Client: Which surface of the target, the mRNA interferase RelE from Chlamydiota, does this nanobody cover?

Consultant: A patch of strands and adjoining loops, including the C-terminal tail, where basic and hydrophobic side chains mix. The structures are models, and every binding effect is computed from them rather than measured.

Client: I'll number sequentially along each chain, without an antibody scheme.

The target: MTKKYKIEFNKKCLKDLKKIPPVFRNQIQEKVGQLAGNPRLEGFKKLQGSKKIPLYRVRCGDYRIVYVVNDDVLLILILEIGHRSTIYRNF

The starting nanobody: QVQLQESGGGLVQAGGSLRLSCTTSGLTGYPYILSWFRQAPGEEREFVGAIWGSDGSTDYADSVKGRFTISRDNAKNTFYLQMNSLKTEDTAVYYCAAKVYDLGRPYRISGYWGQGTQVTVSS

A model of the two together, with the target as the first chain:
Amino acid sequence: MTKKYKIEFNKKCLKDLKKIPPVFRNQIQEKVGQLAGNPRLEGFKKLQGSKKIPLYRVRCGDYRIVYVVNDDVLLILILEIGHRSTIYRNF
Amino acid sequence: QVQLQESGGGLVQAGGSLRLSCTTSGLTGYPYILSWFRQAPGEEREFVGAIWGSDGSTDYADSVKGRFTISRDNAKNTFYLQMNSLKTEDTAVYYCAAKVYDLGRPYRISGYWGQGTQVTVSS
């Protein structure tokens, strides 16, 4: 319950995060920090993932944070952060 | 490989309704987001709405919220865009698209488009 997960970011995700306006970037970083203490925050959605690694999403205002959780090694990998207006076409 | 095929487009009067279908293959075993986009002549492709493959949660563009609904039929591997209270400005080619997360090594995010179906809303 008080476990703390290590947060890692996909390289592209770090690059994209730098492009987000500071006010929203700070809110996103705060939400990511909360995931370290609880990877299943209120409002998270479990995406259909691989058989071994669950895929999750949380909302931060108009932004979406997509991540995987590996409970065995207490690791959260942030795969993607994006605005709801762009994340669905960004591929 | 992933394939998407739209159908159900046509001519409809303003105020009317139309349901588009997107039949999918190749998505099994992958987390994905299924989205609808549209493109009017001379304009860039515009986001309409999305459904998350795992739990069916949705996002919509403000211009269609309350009028359009995305749903799915897992048994038929088909997604629907129900369009109500149609306006002439809804006239466009409508596309379904899939954003697919391959969690292998390396991690890969891939996108796939259907070929589009024309929707024409007459006054």

The first round is G111→S in CDR3, where glycine grazes target F91. Is the predicted hold any different?

Consultant: Yes, it loosens. Serine and several other binder residues settle against F91, but framework F37 and R45 lose target R89. A side chain here may displace the tail.

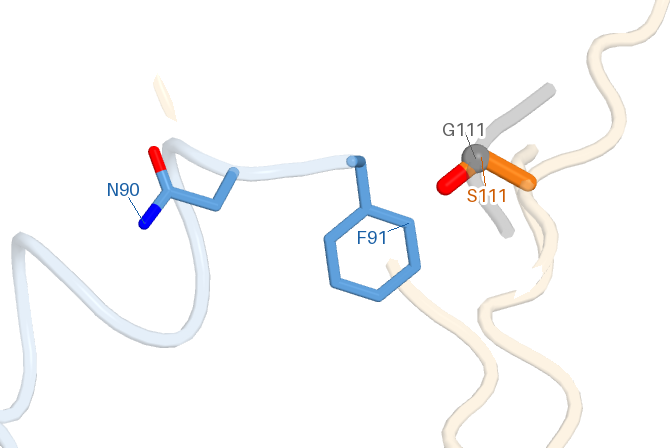
G111→S near target N90 and F91, with the old side chain gray, the new orange and target residues blue. Dashes in these pictures mark polar contacts in a single prediction; the discussion ignores those that don't recur across predictions.

Client: Next, S57→V in CDR2 with G111→K. Serine touches target K45; glycine skims F91. Is the prediction stronger, weaker or unchanged?

Consultant: Much weaker. No reliable bound arrangement emerges, so contacts can't explain it.

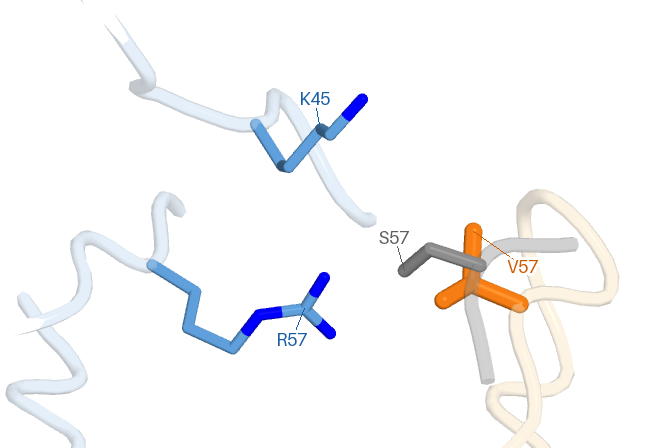
S57→V with target K45 and R57.

Client: CDR3's Y107 rests against target L79. Which way does predicted binding move with Y107→I?

Consultant: Upward, making this the running best. Isoleucine keeps L79, and binder Y32 gains a backbone hydrogen bond to target Q48, though binder W52 loses contacts. Any benefit looks indirect.

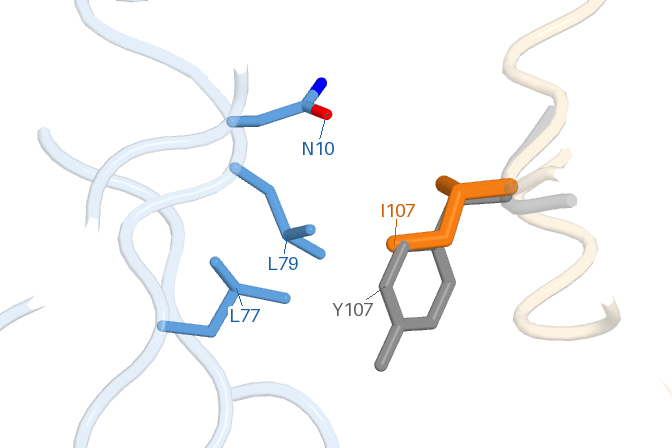
Y107→I with target N10, L77 and L79.

Client: CDR3's Y101 touches target L47, L55 and V66 and hydrogen-bonds to E80. Does Y101→F push predicted affinity up or down?

Consultant: Far down. The ring keeps L55 and V66 and reaches L79, but loses L47 and the E80 bond. The hydroxyl probably anchors it.

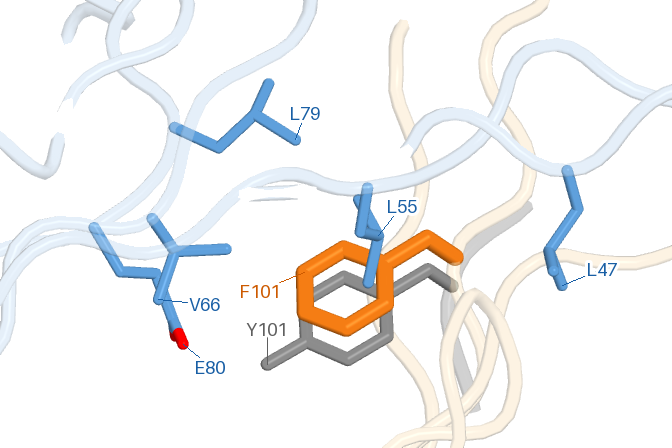
Y101→F among target L47, L55, V66, L79 and E80.

Client: Take T58→D in CDR2 and L103→M in CDR3. Threonine has no steady partner; leucine touches target L55. Does the modelled grip change?

Consultant: Yes, it tightens, and both mutations stay. D58's backbone bonds to target R59, while methionine spans I53, L55, V68 and L79. An acid plausibly suits that basic area and a flexible chain the hydrophobic patch, but their shares are unknown.

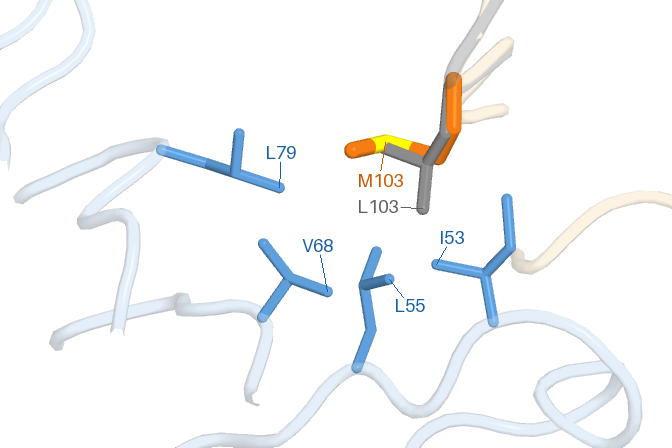
L103→M with target I53, L55, V68 and L79.

Client: How would you class the prediction for I33→L in CDR1 with A50→L in CDR2? Both original residues touch target Y88, and I33 also L47.

Consultant: A much weaker binder. Those contacts persist and L33 adds I87, but the framework loses target R89, and binder W52 its backbone bond to Q48. Crowding around Y88 is a possible cause.

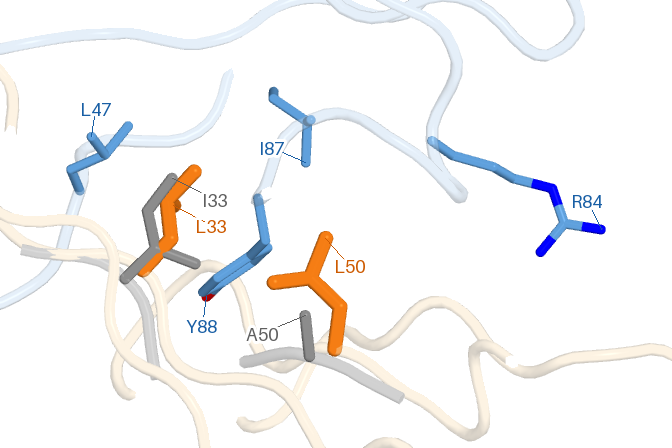
I33→L and A50→L with target L47, R84, I87 and Y88.

Client: In CDR1, P31 touches target G49 and L55, and I33 meets L47 and Y88. What direction is predicted for P31→N with I33→V?

Consultant: Upward, and both join the running best. Valine keeps isoleucine's partners, asparagine bonds to target Q48's backbone, and binder Y30 pairs backbones with S50. Together they may seat CDR1 better along that loop.

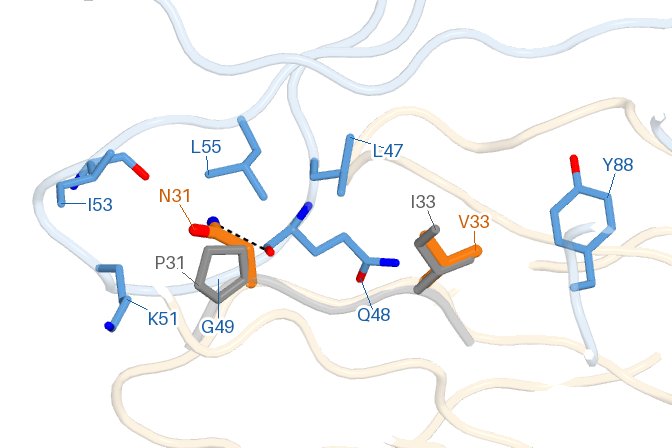
P31→N and I33→V near target L47, Q48, L55 and Y88.

Client: What's your view of I51→G with G53→N in CDR2? I51's backbone bonds to target Q48; G53 brushes K46 and Q48.

Consultant: Predicted affinity falls sharply. N53 meets Q48, but position 51 disengages and CDR1 loses backbone bonds to Q48 and S50. Removing isoleucine may leave the loops unsupported.

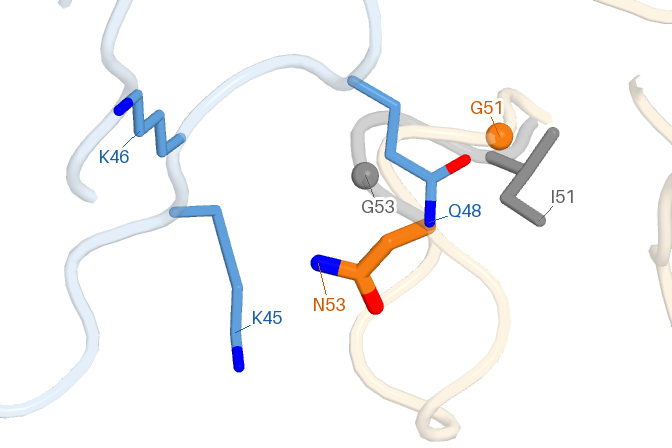
I51→G and G53→N with target K45, K46 and Q48.

Client: Suppose we revert with N31→P and D58→T. N31 bonds to target Q48, and D58 now forms a salt bridge with R59. Any difference in predicted hold?

Consultant: Yes, it's far poorer. The bridge, N31's bond and CDR1's backbone pairing all disappear. Proline and threonine apparently can't sustain that network, though either could be responsible.

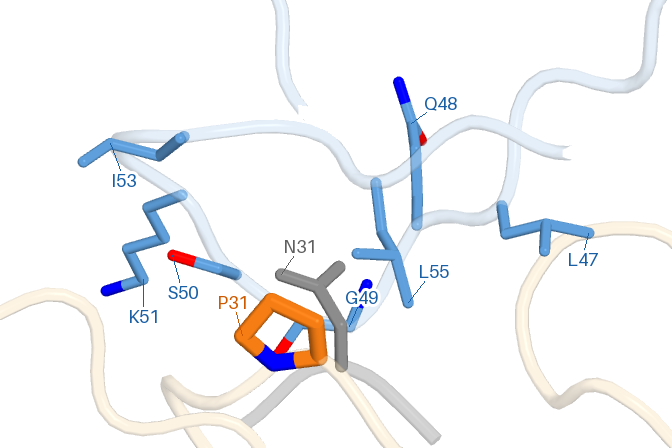
N31→P beside target Q48, G49, S50 and L55.

Client: Now the reversions M103→L and I107→Y. M103 covers target I53, L55, V68 and L79; I107 touches L79. Stronger, weaker or unchanged?

Consultant: About unchanged in the prediction, so the running best stands. Leucine reaches only I53 and L55, while tyrosine keeps L79. The earlier gains may therefore depend on context, or in methionine's case on the accompanying D58.

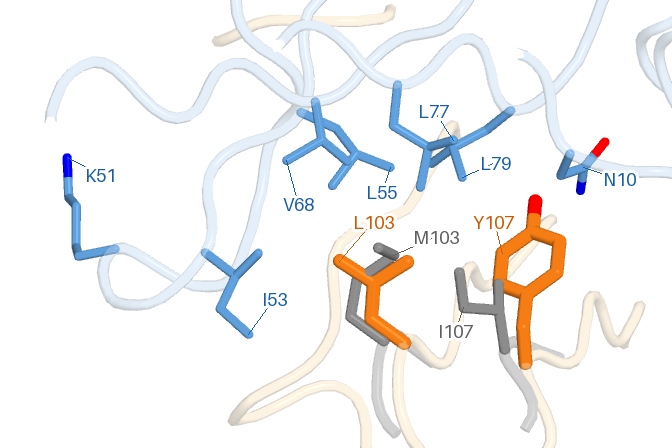
M103→L and I107→Y near target I53, L55, V68 and L79.

Client: Y32 pairs backbones with target Q48 and touches G49; G111 skims F91. Where does predicted binding go with Y32→T plus G111→R?

Consultant: Steeply downward. Arginine bonds to the backbone of target I87, Y88 and R89, and threonine keeps the Q48 pairing. But the ring's contacts vanish, as do bonds from binder Y30, I51 and R72. Gains at the tail seemingly can't offset losses at the loop.

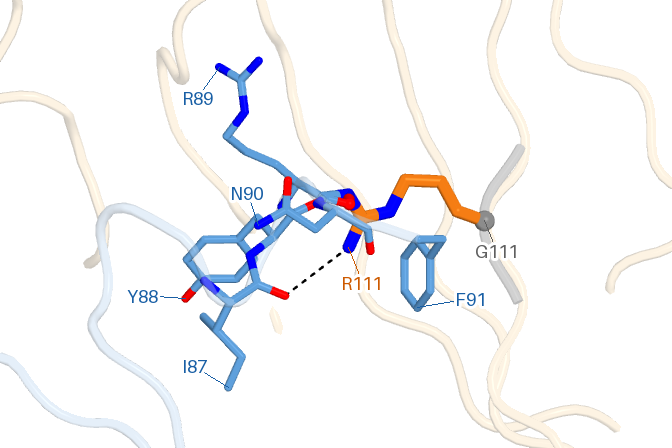
G111→R along target I87, Y88, R89, N90 and F91.

Client: Does Y32→D with S110→A raise or lower predicted affinity? Y32 lies along target Q48 and G49, and CDR3's S110 grazes F91.

Consultant: It lowers it. The nanobody shifts, and aspartate leaves Q48, merely brushing L55. Alanine still grazes F91, so I suspect the missing ring.

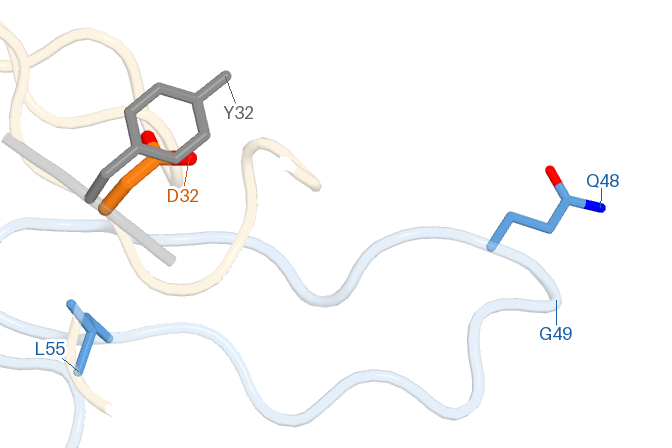
Y32→D with target Q48, G49 and L55.

Client: N31 bonds to target Q48, and M103 spans the hydrophobic patch. Do N31→S and M103→P alter the modelled grip?

Consultant: Yes, it slips. Serine bonds to target I53's backbone instead, and proline touches only I53. The lost Q48 bond, reduced coverage or a stiffened CDR3 could each contribute.

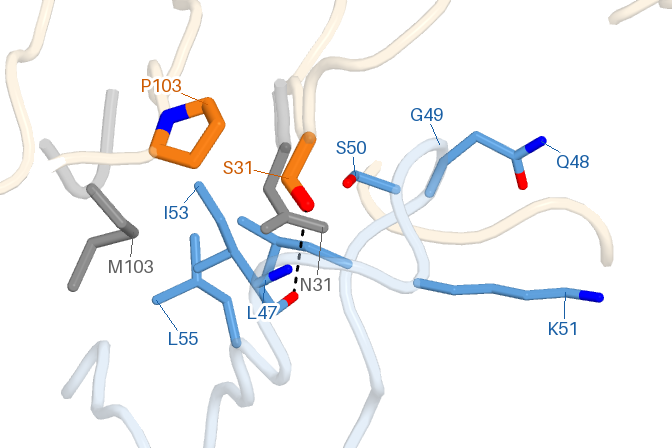
N31→S and M103→P near target Q48, I53 and L55.

Client: V33 contacts target L47 and Y88. Is V33→Y predicted stronger, weaker or the same?

Consultant: Much weaker. Tyrosine keeps Y88 and bonds to I87's backbone, but gives up L47. A compact aliphatic group probably fits this space better.

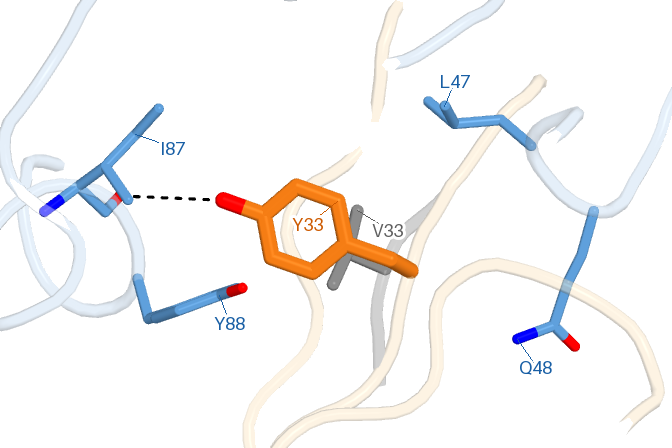
V33→Y with target L47, Q48, I87 and Y88.

Client: And the predicted direction for V33→H with G111→A? Valine touches target L47 and Y88, and glycine skims F91.

Consultant: Sharply downward. Histidine also misses L47, alanine finds no steady partner, and binder K99 and W113 lose contacts with N90 and F91, respectively. Either mutation could be disturbing the tail.

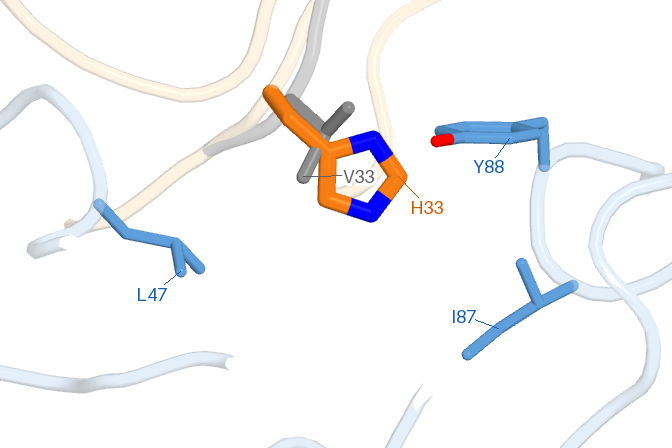
V33→H with target L47, I87 and Y88.

Client: In CDR2, G53 brushes target K46 and Q48, and S54 just Q48. Up or down for G53→N with S54→Y?

Consultant: Down, by prediction. Asparagine bonds to K46's backbone and tyrosine hardly reaches Q48. The contacts don't explain the decline.

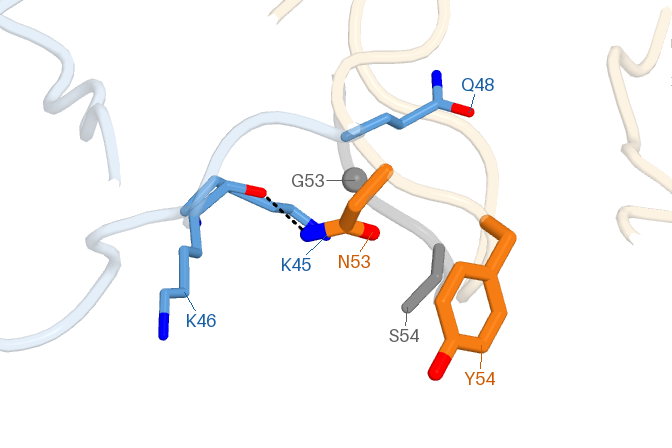
G53→N and S54→Y with target K45, K46 and Q48.

Client: CDR1's T28 has no lasting target contact. Does T28→S change the predicted hold?

Consultant: Not really. Serine has none either, as expected of a conservative swap outside the interface. The running best keeps threonine.

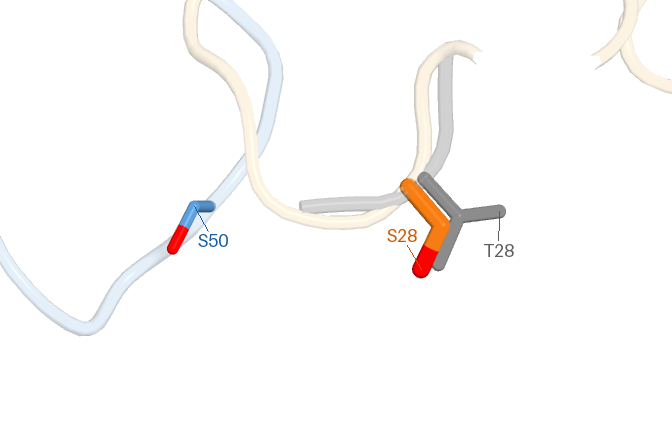
T28→S with target S50.

Client: CDR1's L34 grazes target Q48, and S110 grazes F91. Is L34→F with S110→D computed to be stronger, weaker or unchanged?

Consultant: Far weaker. Phenylalanine has no steady contact, aspartate stays peripheral, and CDR1 loses backbone bonds to Q48 and S50. The larger ring may distort CDR1, although it isn't tested alone.

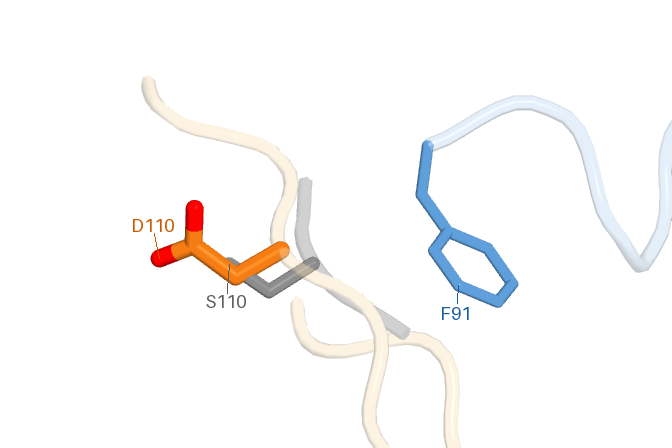
S110→D with target F91.

Client: Which design is best overall?

Consultant: The one carrying P31→N, I33→V, T58→D, L103→M and Y107→I. It has a confidently modelled interface and is predicted to bind far better than the start.

Its sequence: QVQLQESGGGLVQAGGSLRLSCTTSGLTGYNYVLSWFRQAPGEEREFVGAIWGSDGSDDYADSVKGRFTISRDNAKNTFYLQMNSLKTEDTAVYYCAAKVYDMGRPIRISGYWGQGTQVTVSS

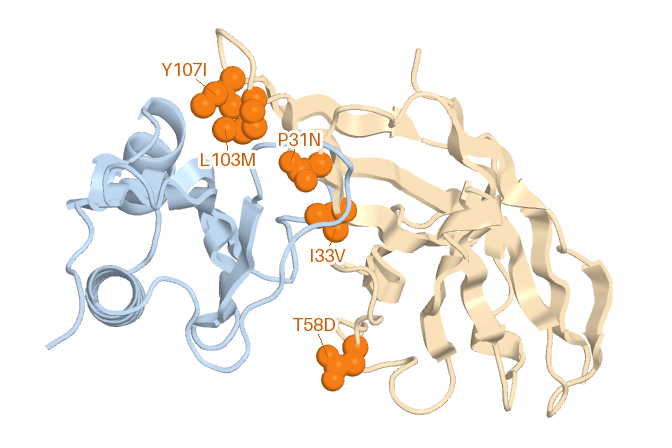
The final complex, with the target pale blue, the binder pale orange and changed side chains as orange spheres.

Client: So what does this target want?

Consultant: The predictions favor backbone pairing with target Q48 and S50 through binder Y30 and Y32, supported by N31 and compact, aliphatic V33. Target Y88 sits among binder F37, F47, A50 and W52, and F91 against W113. Binder acids D55, D58, D59 and D62 meet target K45, R59, R64 and R84, while binder K99 and Y101's hydroxyl engage target E80. Hydrophobic residues at binder 103 and 107 cover the patch around target L55 and L79, with some latitude.

On single-mutation evidence, the predictions favor keeping G111 and Y101 and avoiding tyrosine at 33. Paired mutations also caution against removing Y32's ring or I51's side chain, placing proline at 31 or 103, and enlarging 34, 50 or 53.